The starting design is a nanobody modelled against a three-helix bundle dimerization domain-containing protein from the Terrabacteria group.

Target sequence: MTAESTASNHVLMPSSDEIRRLEELPDRLAQRFPAISTWTITTIVHEVHHGFDGRPVREFVPLLVERVAARQLVSAVR

Starting nanobody: EVQLVESGGGVVQPGGSLRLSCAASGFTISNNIMYWYRQAAGIERELIASIERDGSASYVKSVKGRFTISRDNSENTMYLQMNSLRAEDTGLYYCAKGSLVPLGSDPDDFELIFYWGQGTLVTVSS

Computed backbone of the complex, before any changes:
Amino acid sequence: MTAESTASNHVLMPSSDEIRRLEELPDRLAQRFPAISTWTITTIVHEVHHGFDGRPVREFVPLLVERVAARQLVSAVR
Amino acid sequence: EVQLVESGGGVVQPGGSLRLSCAASGFTISNNIMYWYRQAAGIERELIASIERDGSASYVKSVKGRFTISRDNSENTMYLQMNSLRAEDTGLYYCAKGSLVPLGSDPDDFELIFYWGQGTLVTVSS
């Protein structure tokens, strides 16, 4: 961690790569869950993503968001 | 203890208006994404509106332009202003919040859980 980046360590900003990967998730999940509207899927992705706001290590956040969101969407189909 | 209490439902004619309230306790509304759902008889709950932590609101197409979600952070209360009501808006209206909870001992494994109020009934009938 660089010296300047540790001065205020309560919330780290998502990188442009993180944002891009999160923007792709709803369409990918909609293909897996065609009975669930993309609007609902996008909402769930946003909710899960905000649950990771306090994480200092961000490189796996999109993968983790997809895992948690997909788990929720499996429950919704049942 | 997280608690959500909806109120403000009632009977109204088509074209009328109602304002629903969601009083929250055990957490701070502005630190959470808050939701309104509704449920008509024999149908699963439908997400109809959400308000982000920064105050940005989103709506399902069938209510956009007619419903407005808002909140009063000093009262820890969320609102749904419903205008131009239609018969298809009849149903039980719930407010909700999500929470990520750990799933087992894995620090990266979570479950999204929703907390719900008991609902307030809206009937649109002539």

All structures and binding effects here are computed rather than measured, and may be mistaken. Residues are numbered sequentially along each chain, not by an antibody scheme.

The nanobody lies across a mostly helical surface. Its framework residues L47 and V60 rest on target W39, while CDR1 and CDR2 meet target T43, E47, H50 and D53. CDR3 covers the hydrophobic target residues I44, V48 and F52, and its D108 and D109 form salt bridges with target R55 and R71, respectively. This is the first working design.

## Trial 1

What does L103->D + P107->Q do in CDR3?

Predicted binding is about the same, so the working design stays. Binder residue 103 trades packing against target R71 for a salt bridge with it, while residue 107 loses its backbone hydrogen bond to target R55. The effects may cancel, or both may be small.

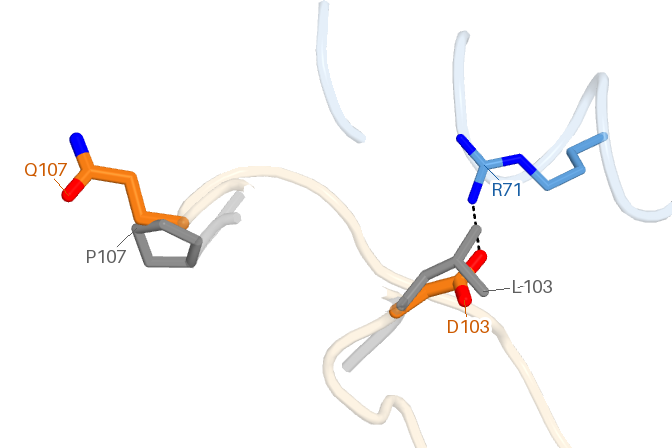
L103->D + P107->Q with target R71, showing old side chains in gray, new ones in orange and target residues in blue. Here and below, any dashes link polar atoms that lie close in one sampled model; only those that persist from model to model count as bonds in the text.

## Trial 2

How does I33->D in CDR1 fare?

It is predicted to strengthen binding and enters the working design. The isoleucine lay against target E47 and H50, whereas the aspartate puts a negative charge near E47, which would ordinarily repel it. Binder D106 gains a salt bridge to target R67, but some CDR3 packing is lost, so the contacts do not readily explain the gain.

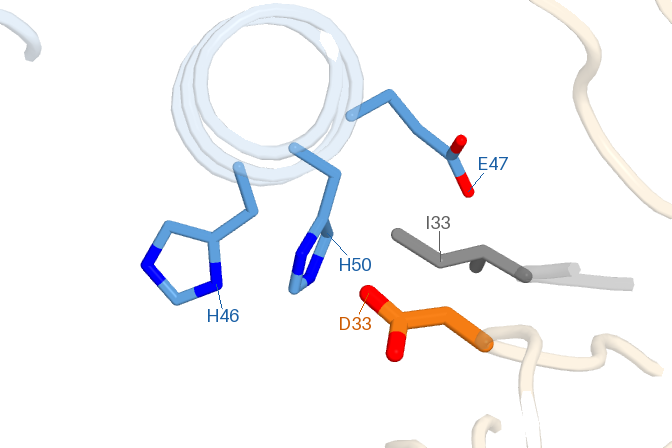
I33->D beside target H46, E47 and H50.

## Trial 3

What follows from D108->Q + L112->M in CDR3?

The variant is a far poorer predicted binder and is dropped. Binder D108 paired with target R55, and L112 sat against target I44, E47 and Q72, but now the nanobody cannot be placed reliably. The lost charge, the reshaped hydrophobic side chain or both could be responsible.

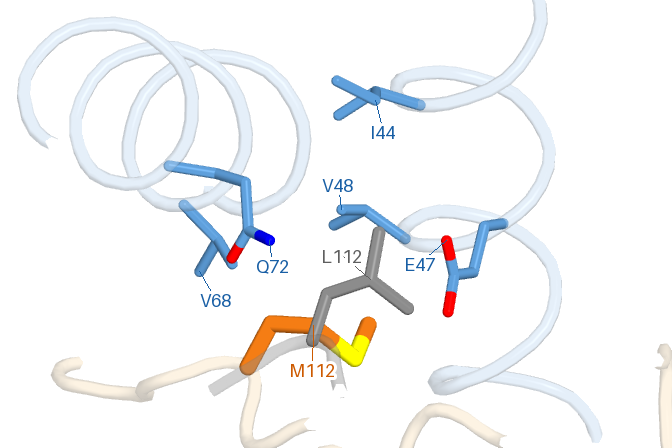
L112->M among target I44, E47, V48, V68 and Q72.

## Trial 4

How does the design respond to F110->E in CDR3?

This substitution is predicted to weaken binding greatly and is not kept. The phenylalanine ring covered target G51 and F52, and with glutamate no dependable complex emerges. A charged group is probably costly to bury against this nonpolar patch.

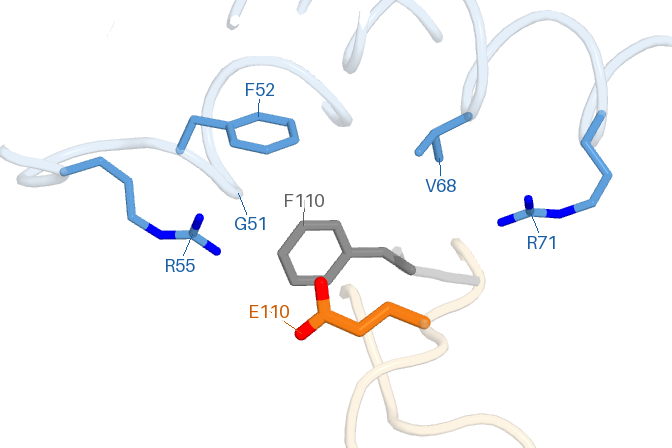
F110->E laid onto the working design's pose, with target G51, F52, R55, V68 and R71.

## Trial 5

What comes of F114->W, late in CDR3?

The variant outperforms the working design in silico and replaces it. Phenylalanine had no consistent target contact, while the larger tryptophan grazes target E47 and Q72. Nearby packing shifts, with binder L100 moving from target V48 to F52 and binder L112 picking up V48, so the benefit may be indirect.

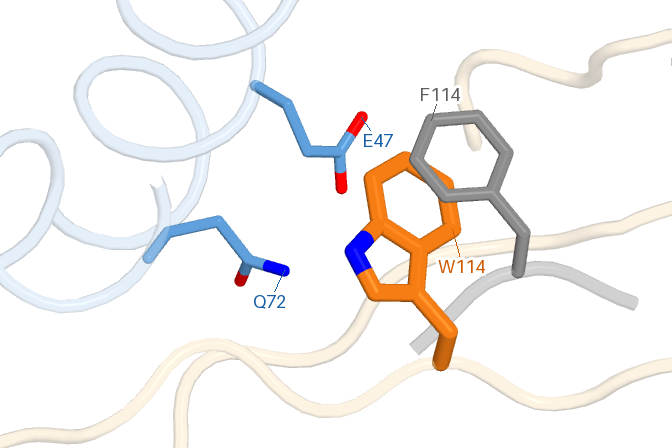
F114->W with target E47 and Q72.

## Trial 6

Where does G98->S + P107->L in CDR3 lead?

The result is expected to be a much weaker binder and is set aside. Binder G98 and P107 only brushed target E47 and R55, respectively, so lost contacts hardly explain why the variant has no clear binding position. Glycine and proline both influence backbone shape, and replacing either may disturb the loop.

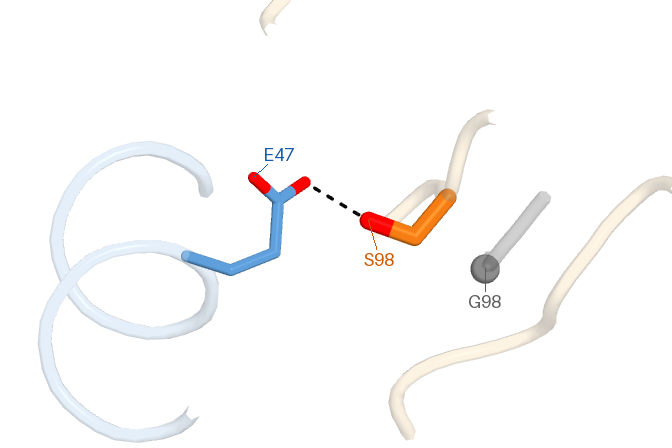
G98->S near target E47.

## Trial 7

What is the effect of R53->M + L112->R, in CDR2 and CDR3?

The pair underperforms by a wide margin in silico and is discarded. Binder R53 had a hydrogen bond to target H50 and a salt bridge to target D53, while L112 nestled against target E47, V48 and Q72. No convincing complex remains, perhaps because methionine cannot replace those polar bonds, or because arginine brings charge into a partly hydrophobic site.

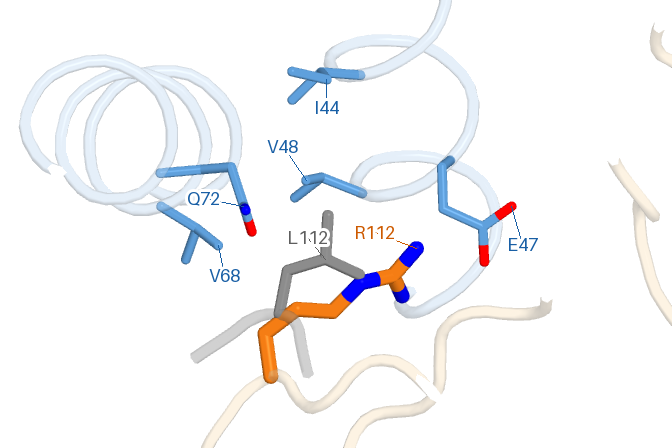
L112->R laid onto the working design's pose, with target I44, E47, V48, V68 and Q72.

## Trial 8

How does R53->Q + Y59->I in CDR2 compare?

It gives a much poorer predicted binder, so the working design stands. Glutamine cannot keep the salt bridge to target D53, and isoleucine replaces a ring that skimmed target W39. The variant's placement is uncertain, and neither substitution can be blamed alone.

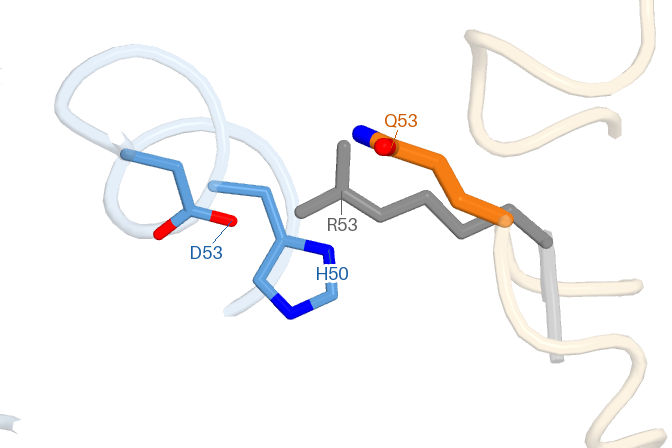
Binder R53->Q with target H50 and D53.

## Trial 9

What happens when D33->R reverses a charge in CDR1?

Binding is predicted to weaken, and D33 stays. Arginine removes the like-charge pairing with target E47 and leans on target H46, but forms no salt bridge with E47. Since aspartate has also beaten isoleucine, a short polar side chain may matter more here than simple charge matching.

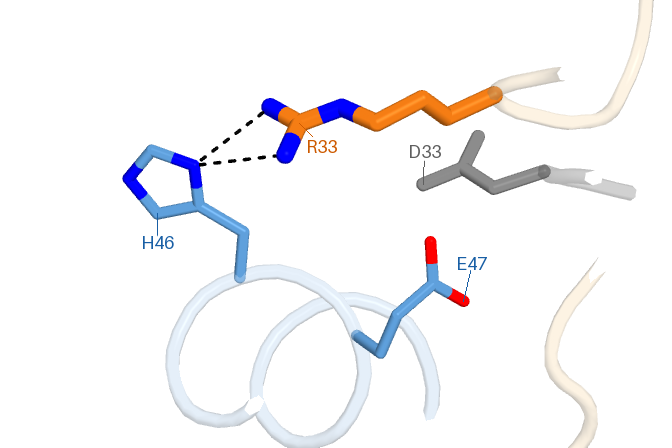
D33->R beside target H46 and E47.

## Trial 10

What does Y35->A do in CDR1?

It is predicted to weaken binding sharply and is rejected. The tyrosine lay against target T43 and E47 and hydrogen-bonded to E47. Alanine has neither the ring nor the hydroxyl, which probably explains why the nanobody no longer settles into a defined position.

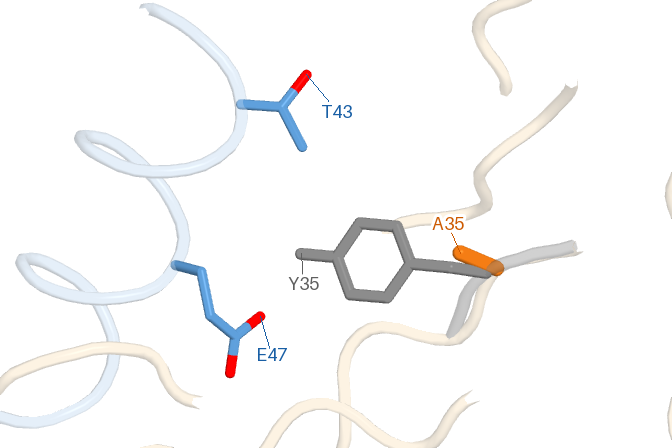
Y35->A laid onto the working design's pose, with target T43 and E47.

## Trial 11

How does L112->Q in CDR3 fare?

A far weaker binder is expected, so leucine is retained. It fitted against target E47, V48 and Q72, whereas the glutamine variant yields no trustworthy arrangement. Glutamine is similar in size but polar, suggesting that this site needs leucine's hydrophobic surface or branched shape.

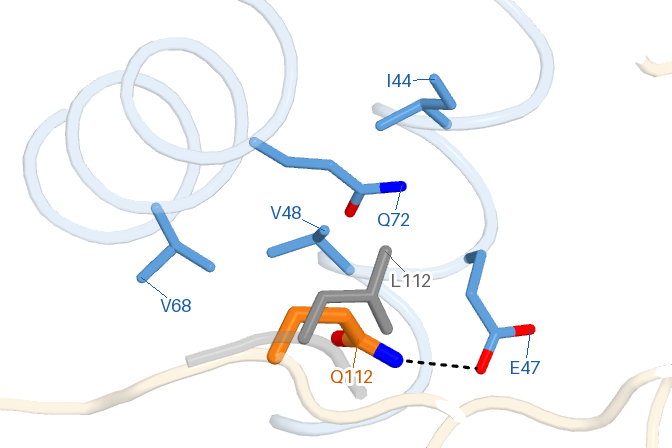
L112->Q among target I44, E47, V48, V68 and Q72.

## Trial 12

What results from G98->T + D109->G in CDR3?

In silico the variant underperforms heavily, and it is dropped. Threonine adds bulk where glycine lightly touched target E47, and removing D109 removes its salt bridge to target R71. With no reliable structure for the variant, either change remains a possible cause.

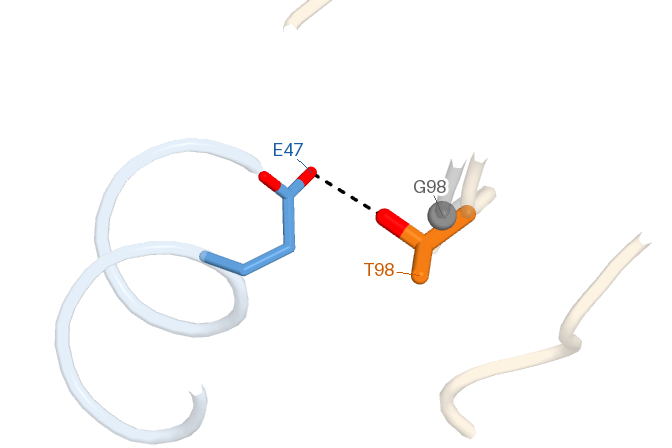
G98->T near target E47.

## Trial 13

And what of G98->Y + L112->S, in the same loop?

This is a far poorer predicted binder and is not carried forward. Serine is too small and polar to copy leucine's packing on target E47, V48 and Q72, and tyrosine may crowd the space by E47. The binding position is unresolved, and trial 11 suggests that losing leucine could be enough.

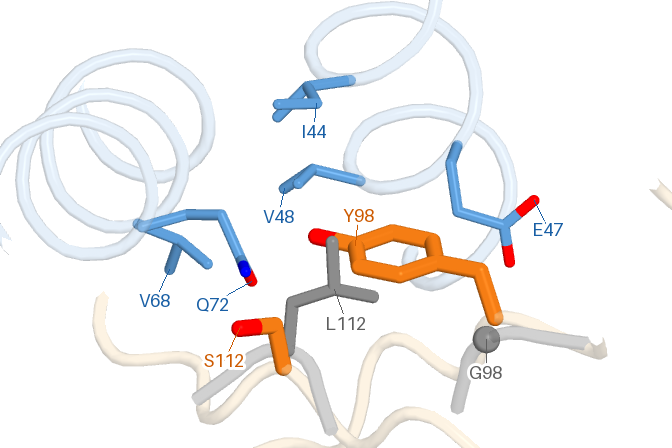
G98->Y + L112->S laid onto the working design's pose, with target I44, E47, V48, V68 and Q72.

## Trial 14

What difference does W114->M make in CDR3?

The variant is expected to be a weaker binder, so W114 remains. Methionine loses the light contacts with target E47 and Q72, and binder L100 comes away from target G51 and F52. Tryptophan's broad ring may support the loop better than either methionine or phenylalanine.

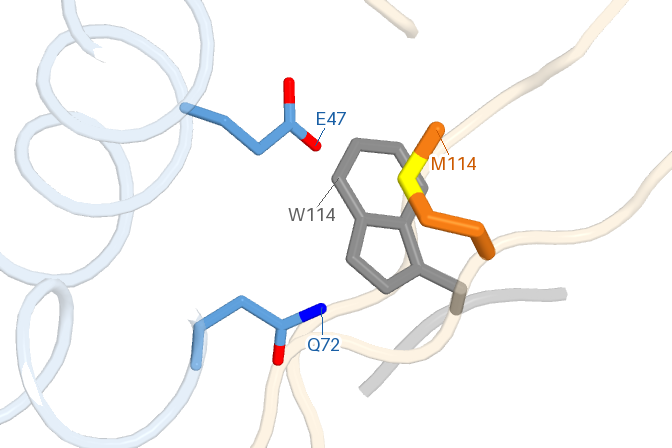
W114->M with target E47 and Q72.

## Trial 15

How does L100->I + G104->T in CDR3 turn out?

It makes a better predicted binder, which becomes the working design. Leucine touched target G51, F52 and V68, while isoleucine keeps only G51, and binder residue 104 has no stable target contact before or after. Binder F110 gains packing on target V48 and G51, which may offset the loss of salt bridges from binder R53 and D109. Neither substitution can take sole credit.

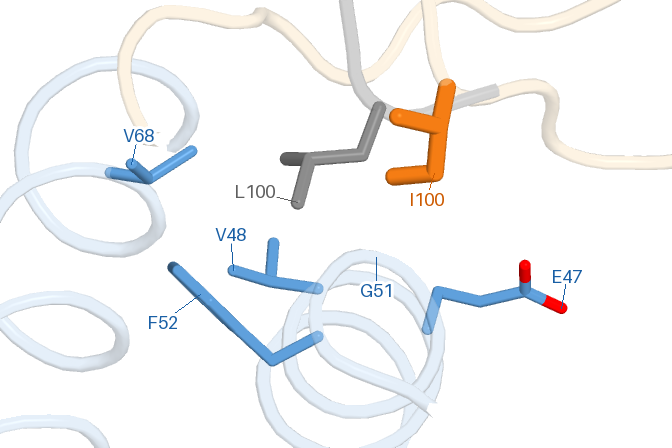
L100->I with target E47, V48, G51, F52 and V68.

## Trial 16

What does S58->G + F110->V, in CDR2 and CDR3, bring?

The pair is predicted to strengthen binding, and both join the working design. Glycine only grazes target W39, where serine packed. Valine covers less of the target than phenylalanine but keeps the F52 contact and the backbone hydrogen bond to R71. Binder I100 now reaches target V48 and W114 hydrogen-bonds to target Q72, so the loop may seat better, though the substitutions' roles cannot be separated.

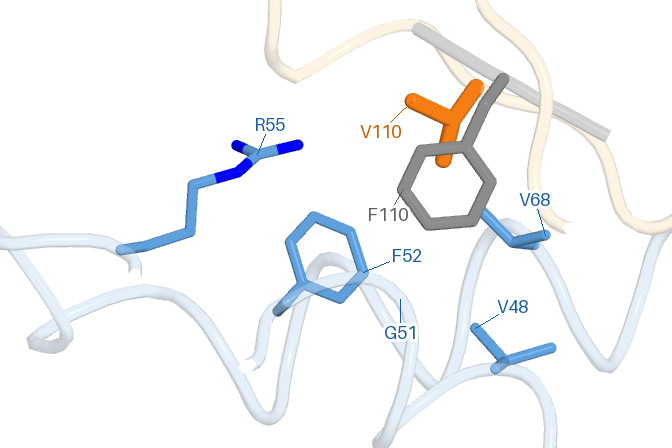
F110->V with target V48, G51, F52, R55 and V68.

## The resulting design

The best design comes from trial 16 and carries I33->D + S58->G + L100->I + G104->T + F110->V + F114->W. It is a far better predicted binder than the start, with a confidently modelled interface.

Final sequence: EVQLVESGGGVVQPGGSLRLSCAASGFTISNNDMYWYRQAAGIERELIASIERDGSAGYVKSVKGRFTISRDNSENTMYLQMNSLRAEDTGLYYCAKGSIVPLTSDPDDVELIWYWGQGTLVTVSS

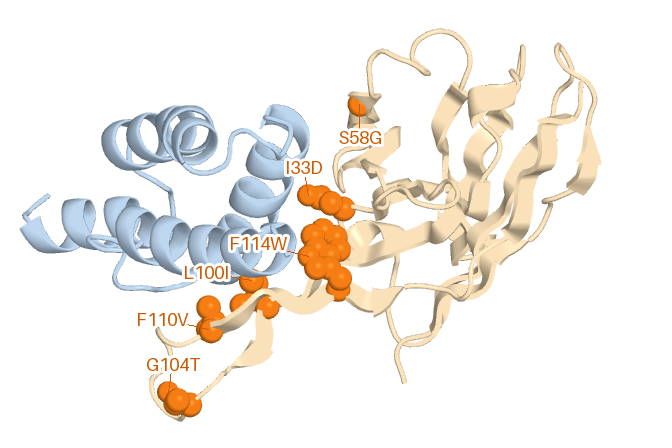
The whole final complex, with the target pale blue, the binder pale orange and side chains that differ from the start as orange spheres.

## What this target wants

The predictions favor hydrophobic CDR3 side chains over target I44, V48, G51 and F52: leucine at binder position 112, with nonpolar residues such as isoleucine at 100 and valine at 110. They favor tryptophan at 114, tyrosine at 35 against target T43 and E47, and aspartate at 33, which hydrogen-bonds to target H46 in the final model.

Around this core, binder L47 and V60 cover target W39, binder R53 rests on target H50, and the acidic D108 and E111 pair with target R55 and R71.

The predictions most clearly disfavor glutamate at 110, glutamine at 112 and alanine at 35, and less strongly arginine at 33 and methionine at 114. Keeping binder R53, G98 and D108 also looks prudent, although they were only ever replaced alongside another residue.